The starting design is a 70-residue minibinder that sits against a DinB family protein from Bacteroidota, mainly through its fourth helix and C-terminal tip.

Target sequence: MITQSIGRLLYLCDIIPGLLQKISAEDFAIKSNPAKWSKKELLGHLIDSAANNHHRFIRARYEDVPTIFYDQNKWNELSHYNEMDPKQLIQFWVNYNKHLAFLMNFLSEDDLKRECQTANEQVFSLEFFCTDYVTHLEHHLHQLVDYD

Starting design: MLEEELEEILEYFEELEDPQAIDLYYHYRGRGGPIMSKKFIELSNQYINGEIDVDDLEDKADNFYDSNFM

Backbone model:
Amino acid sequence: MITQSIGRLLYLCDIIPGLLQKISAEDFAIKSNPAKWSKKELLGHLIDSAANNHHRFIRARYEDVPTIFYDQNKWNELSHYNEMDPKQLIQFWVNYNKHLAFLMNFLSEDDLKRECQTANEQVFSLEFFCTDYVTHLEHHLHQLVDYD
Amino acid sequence: MLEEELEEILEYFEELEDPQAIDLYYHYRGRGGPIMSKKFIELSNQYINGEIDVDDLEDKADNFYDSNFM
């Protein structure tokens, strides 16, 4: 059952952009430790995670237990999120997540039982990935902004 | 047993009185199955032993989970 996850994701799309816009451009892009992501790069990771789960929400419906994963560090490095306009980055995050919430509404009970394999050969249902996507998203959003 | 080790880790985190570590425990407890549990135990022991700080624990746990599940 993913109704609560969909509702939460849409709520986050409504409240998070205003909170992110309050972060100064300097604070958003700062890399005090070059080996760690800036706040902009962390938001970019959430976009990359949306892309990976976009694949899961589509491919699991017609492939049999597809293996879906990516190299998050390579994607972040090659995406150059710290060089993006902050408003454009935030709007992309919002729009992509609204699209994922839209797609989740089309997942039937039978679709939610379909499975994907992870990089370490563990297998989970689409229901797990939908629920876990929002839990993971909020874990990282709490690293960016304060909210309930 | 992994459950026993995870309970011992929570006890250490509570003794250390580190709310960030405790929040990470509850975030990752039971998530990602045994592979994540084993990794979280390994990283938590490094934190408990003073080899890494709690920010490193969070970064490394997040990096491992995100690479494998997200």

Binder residues D62 and D66 meet a histidine-rich patch formed by target H45, H136, H139 and H140. Nearby, binder R31 and Y65 engage target D132, while binder F69 rests on the target's strands. The structures and effects on binding described here are a computer model's presumably sensible estimates, and none has been measured.

Each round changes the working design, the best one so far. Residues belong to the binder unless marked as the target's.

## Round 1

What does F69→Y do at the end of helix 4?

Prediction: The effect is positive, and the swap is kept. Tyrosine preserves the backbone hydrogen bond to target R56 and the packing against target Q122 and F124, while adding hydrogen bonds to target N120 and Q122. Its hydroxyl probably suits this polar edge, outweighing lost packing on target T118 and some contacts that I35 and N68 give up with target N120.

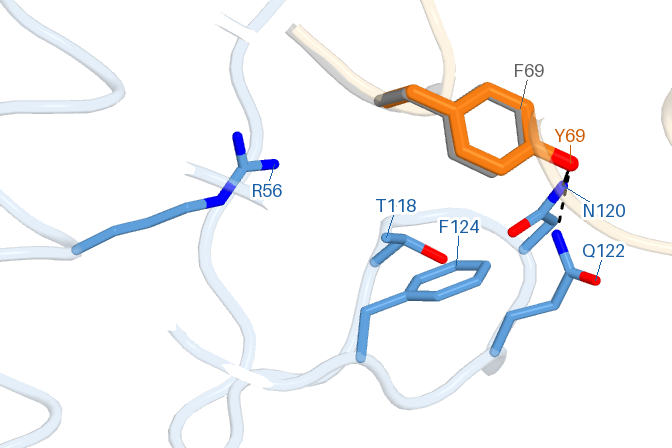
F69→Y with target R56, T118, N120, Q122 and F124, showing the old side chain in gray, the new in orange and the target in blue. Dashes in these pictures mark polar contacts in a single prediction; the text goes by what most predictions agree on, which may be fewer bonds.

## Round 2

How does the loop respond to R29→S + G32→I?

Prediction: The pair has a positive effect and is carried forward. Position 29 makes no lasting target contact either way. I32 trades glycine's backbone hydrogen bond to target Q122 for glancing contact with target F124, F128 and D132. H27 and Y28 now reach target H136, so the benefit may be indirect, though neither swap can be credited alone.

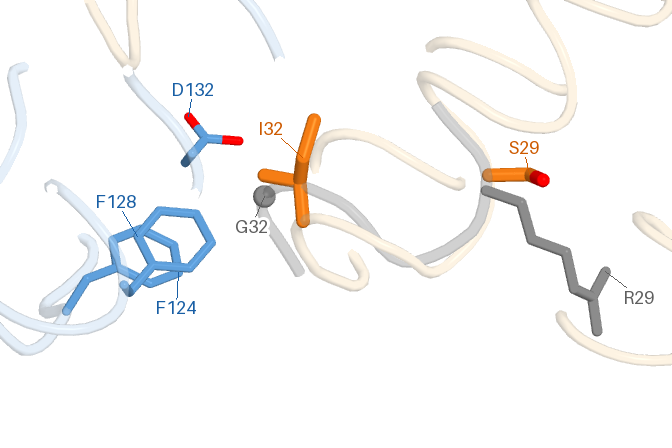
R29→S + G32→I with target F124, F128 and D132.

## Round 3

What follows from H27→R + I32→P, in helix 2 and the loop?

Prediction: A strongly negative effect, so both are dropped. Arginine contacts target H139 but loses histidine's hold on target T135 and H136, and Y28 also leaves target H136. Proline's closer packing against target F124 and F128 apparently cannot compensate.

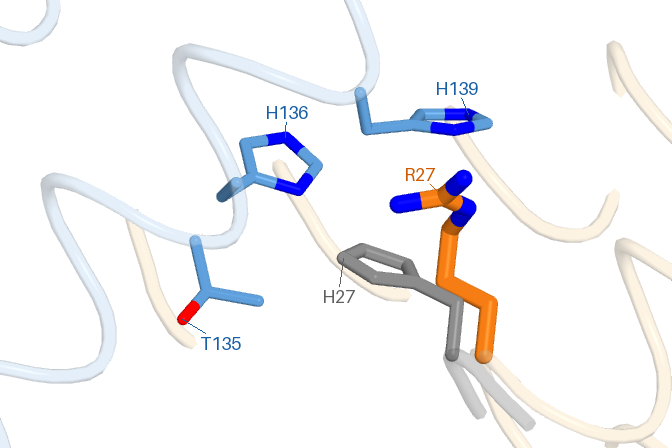
H27→R with target T135, H136 and H139.

## Round 4

How does R31→K + S67→T fare, in the loop and helix 4?

Prediction: The effect is negative, and the working design stands. Threonine keeps the hydrogen bond to target Q72. Lysine only grazes target F128, whereas arginine forms a salt bridge with target D132 and lies against target T135. That loss is the likelier cause, though it is not isolated.

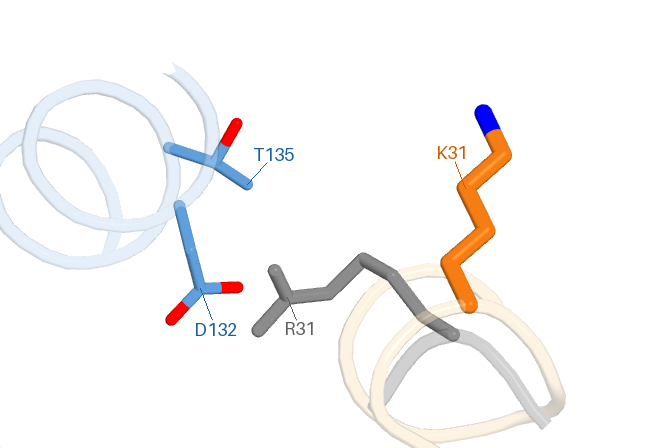
R31→K with target D132 and T135.

## Round 5

What happens near the C-terminus with D66→T + M70→H?

Prediction: The effect is strongly negative, and neither is kept. No reliable bound arrangement emerges. In the working design, D66 hydrogen-bonds to target H45, H136 and H140, and M70 nestles against target S49 and H136. Disturbing either could be responsible.

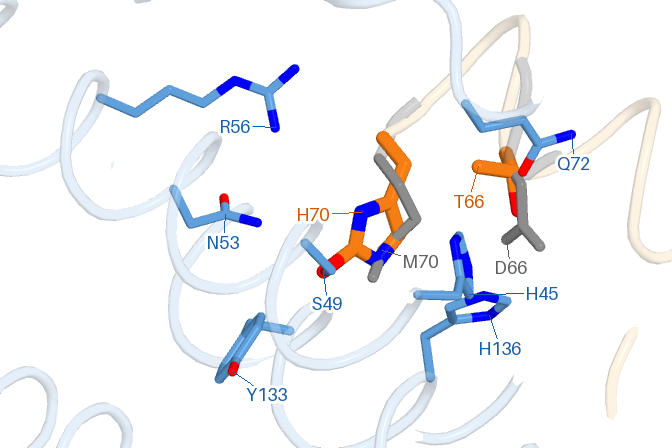
D66→T + M70→H with target residues including H45, S49 and H136.

## Round 6

What about R31→L + D66→E, in the loop and helix 4?

Prediction: This pair is rejected for a strongly negative effect, with the binder's placement left uncertain. Leucine cannot form a salt bridge with target D132. Glutamate keeps aspartate's charge but may be too long for the target histidines. Their shares cannot be separated.

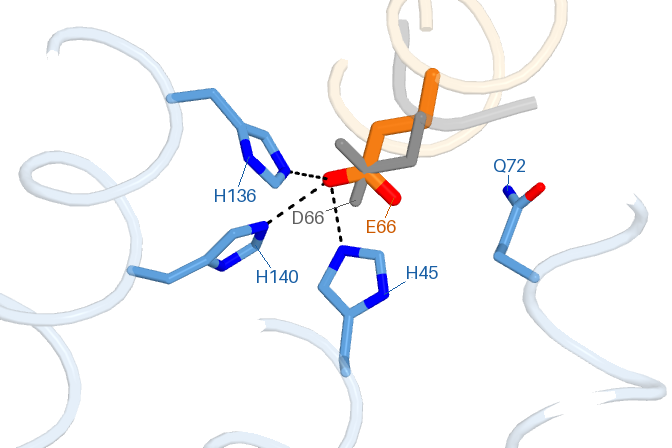
D66→E with target H45, Q72, H136 and H140.

## Round 7

What does N63→Q + S67→Q do on helix 4?

Prediction: The effect is roughly neutral, so the working design stays. Both original residues hydrogen-bond to target Q72. Afterwards Q63 makes a backbone hydrogen bond with it and Q67 leans against it, suggesting that this spot accepts different polar side chains.

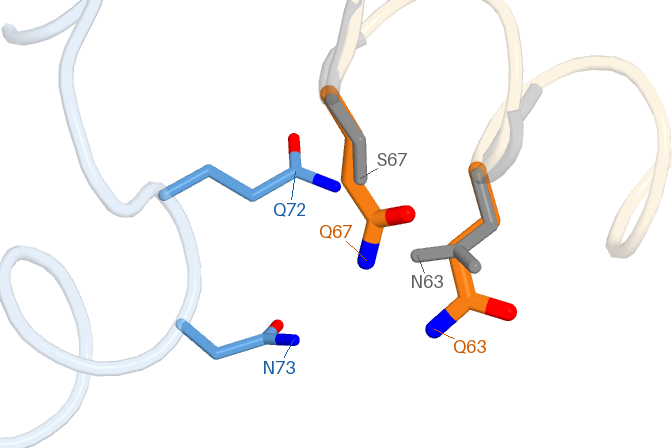
N63→Q + S67→Q with target Q72 and N73.

## Round 8

How does E14→L + P34→E fare, in helices 1 and 3?

Prediction: A positive effect brings both into the working design. Neither position steadily touches the target before or after, so direct contacts do not explain it. Elsewhere, N68 gains a backbone-to-backbone hydrogen bond with target A119, and M70 a backbone hydrogen bond to target N53, perhaps because the fold settles differently.

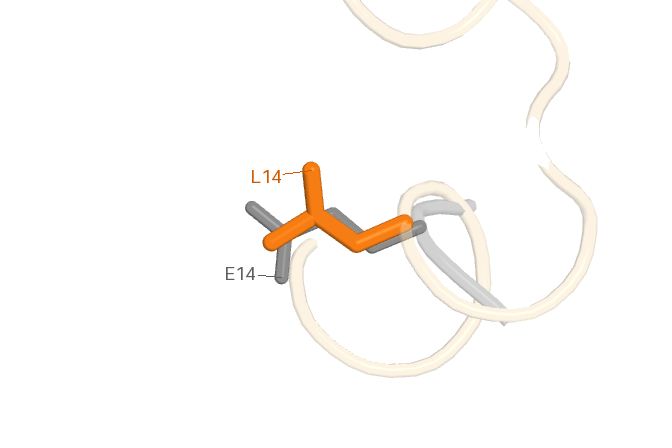
E14→L, with no target residue near enough to draw.

## Round 9

What comes of Y28→H + I35→Q, in helices 2 and 3?

Prediction: The effect is strongly negative, and the pair is discarded. H28 loses tyrosine's packing on target H136 and merely brushes target H139, while H27 also loses target H136. Q35 exchanges packing on target Q122 for a hydrogen bond to target N120. The loosening of helix 2 plausibly matters, but either swap may contribute.

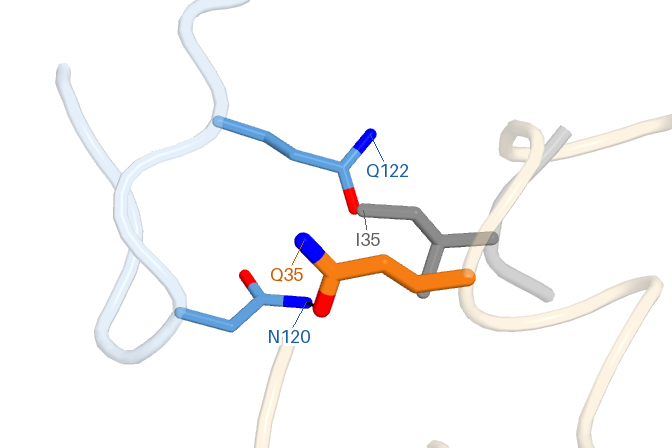
I35→Q with target N120 and Q122.

## Round 10

What does Y65→L do in helix 4?

Prediction: Its effect is strongly negative, so tyrosine stays. The variant yields no trustworthy complex. Y65 hydrogen-bonds to target D132 and packs against target D132 and H136. Leucine lacks both the hydroxyl and the flat ring, and this site probably needs one or both.

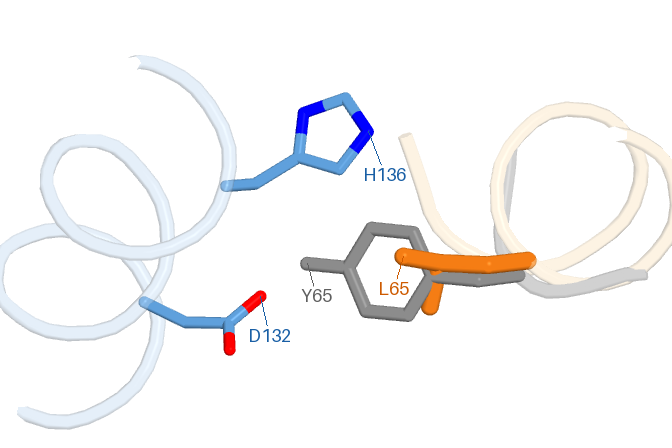
Y65→L with target D132 and H136.

## Round 11

How does helix 2 take Y28→N?

Prediction: The swap has a strongly negative effect and is dropped. Tyrosine's packing on target H136 disappears, and asparagine finds no lasting partner. H27 loses target H136 too, and N68 its bond to target A119. The large ring seems to help seat its neighbor as well as itself.

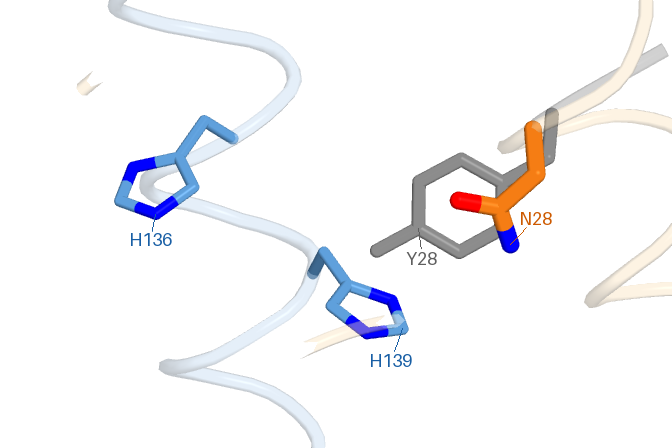
Y28→N with target H136 and H139.

## Round 12

What about H27→S, one position earlier?

Prediction: Histidine is retained, as the effect is strongly negative. Serine packs against and hydrogen-bonds to target H139 but misses target T135 and H136. Y28 and M70 also shed packing. As with arginine in round 3, reaching target H139 appears to be no substitute for holding target H136.

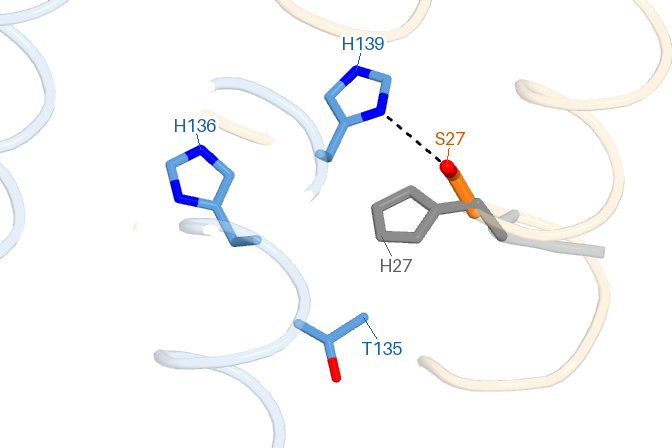
H27→S with target T135, H136 and H139.

## Round 13

What follows from L24→N + M70→L, in helix 2 and at the tip?

Prediction: A strongly negative effect rules the pair out. Position 24 only skims target H139 either way. Methionine fits against target H45, S49, H136 and H140, with backbone hydrogen bonds to target N52, N53 and R56, whereas leucine makes only faint contacts. Y28, E58 and D62 lose contacts too. A branched side chain may fit this pocket poorly, although M70→L is not tested alone.

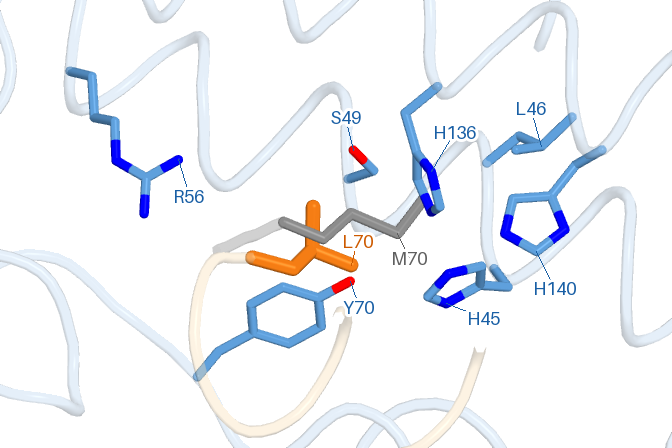
M70→L with target residues including H45, S49, H136 and H140.

## Round 14

How does I32→A + M70→E fare, in the loop and at the tip?

Prediction: The effect is negative, and neither is adopted. Alanine replaces isoleucine's light contacts with a backbone hydrogen bond to target Q122. Glutamate keeps the tip's backbone bonds and hydrogen-bonds to target H45 and S49, but no longer packs against target H45 or H140. The added polar bonds may not repay the lost nonpolar contact.

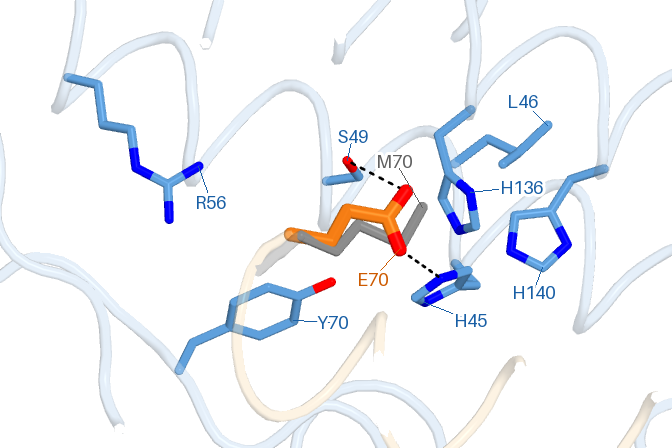
M70→E with target residues including H45, S49, H136 and H140.

## Round 15

What happens with Y28→I + R31→W, in helix 2 and the loop?

Prediction: The pair is set aside for its strongly negative effect. The binder cannot be placed with confidence. The swaps remove both the ring that meets target H136 and the charge that pairs with target D132, and either loss could explain the result.

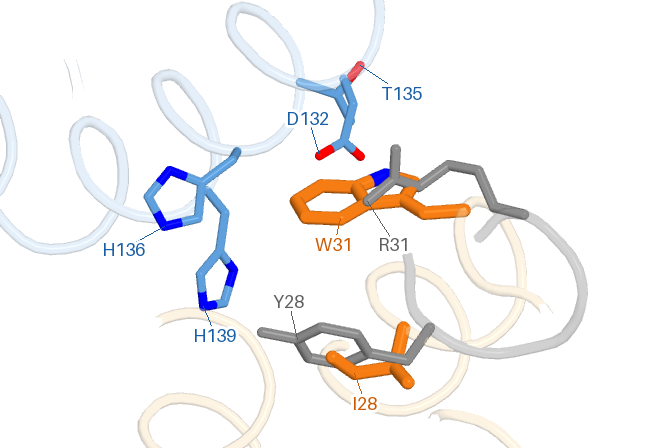
Y28→I + R31→W with target D132, T135, H136 and H139.

## Round 16

What does D59→W do in helix 4?

Prediction: It has a negative effect, so aspartate remains. Tryptophan lies against target K36 instead of forming a salt bridge with it. D56 takes over that pairing, but N68 and M70 lose contacts, suggesting that the bulky ring shifts the end of the helix.

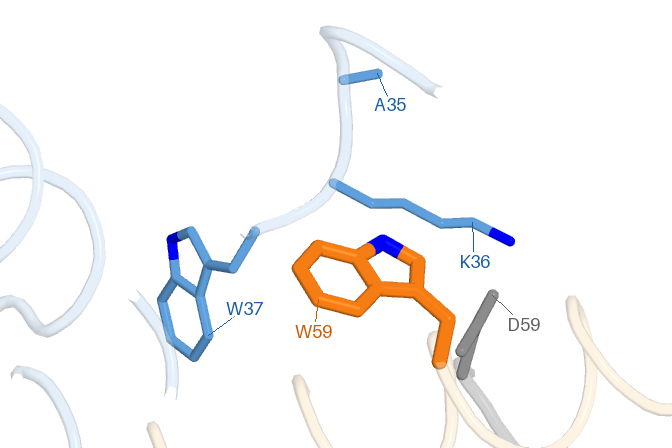
D59→W with target A35, K36 and W37.

## Round 17

What comes of R31→K + E58→R, in the loop and helix 4?

Prediction: The effect is negative, leaving the working design unchanged. Lysine keeps the salt bridge to target D132 this time, but again lacks the packing on target T135. R58 loses glutamate's hydrogen bond to target Q143 and puts a positive charge near target K36. Both changes may hurt, despite extra packing by Y69.

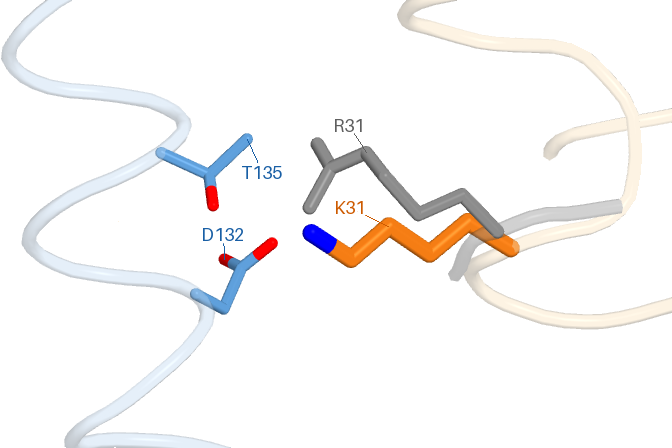
R31→K with target D132 and T135.

## The resulting design

The best design comes from round 8 and carries E14→L + R29→S + G32→I + P34→E + F69→Y. Its predicted improvement over the start is large, and its interface is modelled with confidence.

Final design: MLEEELEEILEYFLELEDPQAIDLYYHYSGRIGEIMSKKFIELSNQYINGEIDVDDLEDKADNFYDSNYM

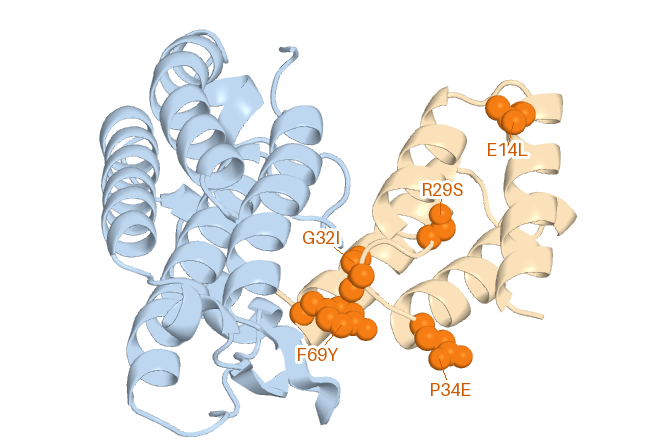
The final complex, with the target in pale blue, the binder in pale orange and side chains that differ from the start as orange spheres.

## What this target wants

The predictions favor a binder that surrounds the target's histidine patch, especially target H136. Single swaps give the clearest evidence: histidine at 27 and tyrosine at 28 and 65 for that patch, tyrosine at 69 for target N120 and Q122, and aspartate at 59 for target K36.

Paired swaps suggest, less firmly, arginine at 31 for target D132 and T135, glutamate at 58 for target Q143, a short acid at 66 and a flexible methionine at 70. D62 also contacts the patch but is untested. Positions 63 and 67 tolerate other polar residues, and changes away from the interface can help.

The predictions disfavor replacing the rings at 27, 28 and 65, placing bulk or positive charge beside target K36, and giving up packing around the target histidines in exchange for new hydrogen bonds.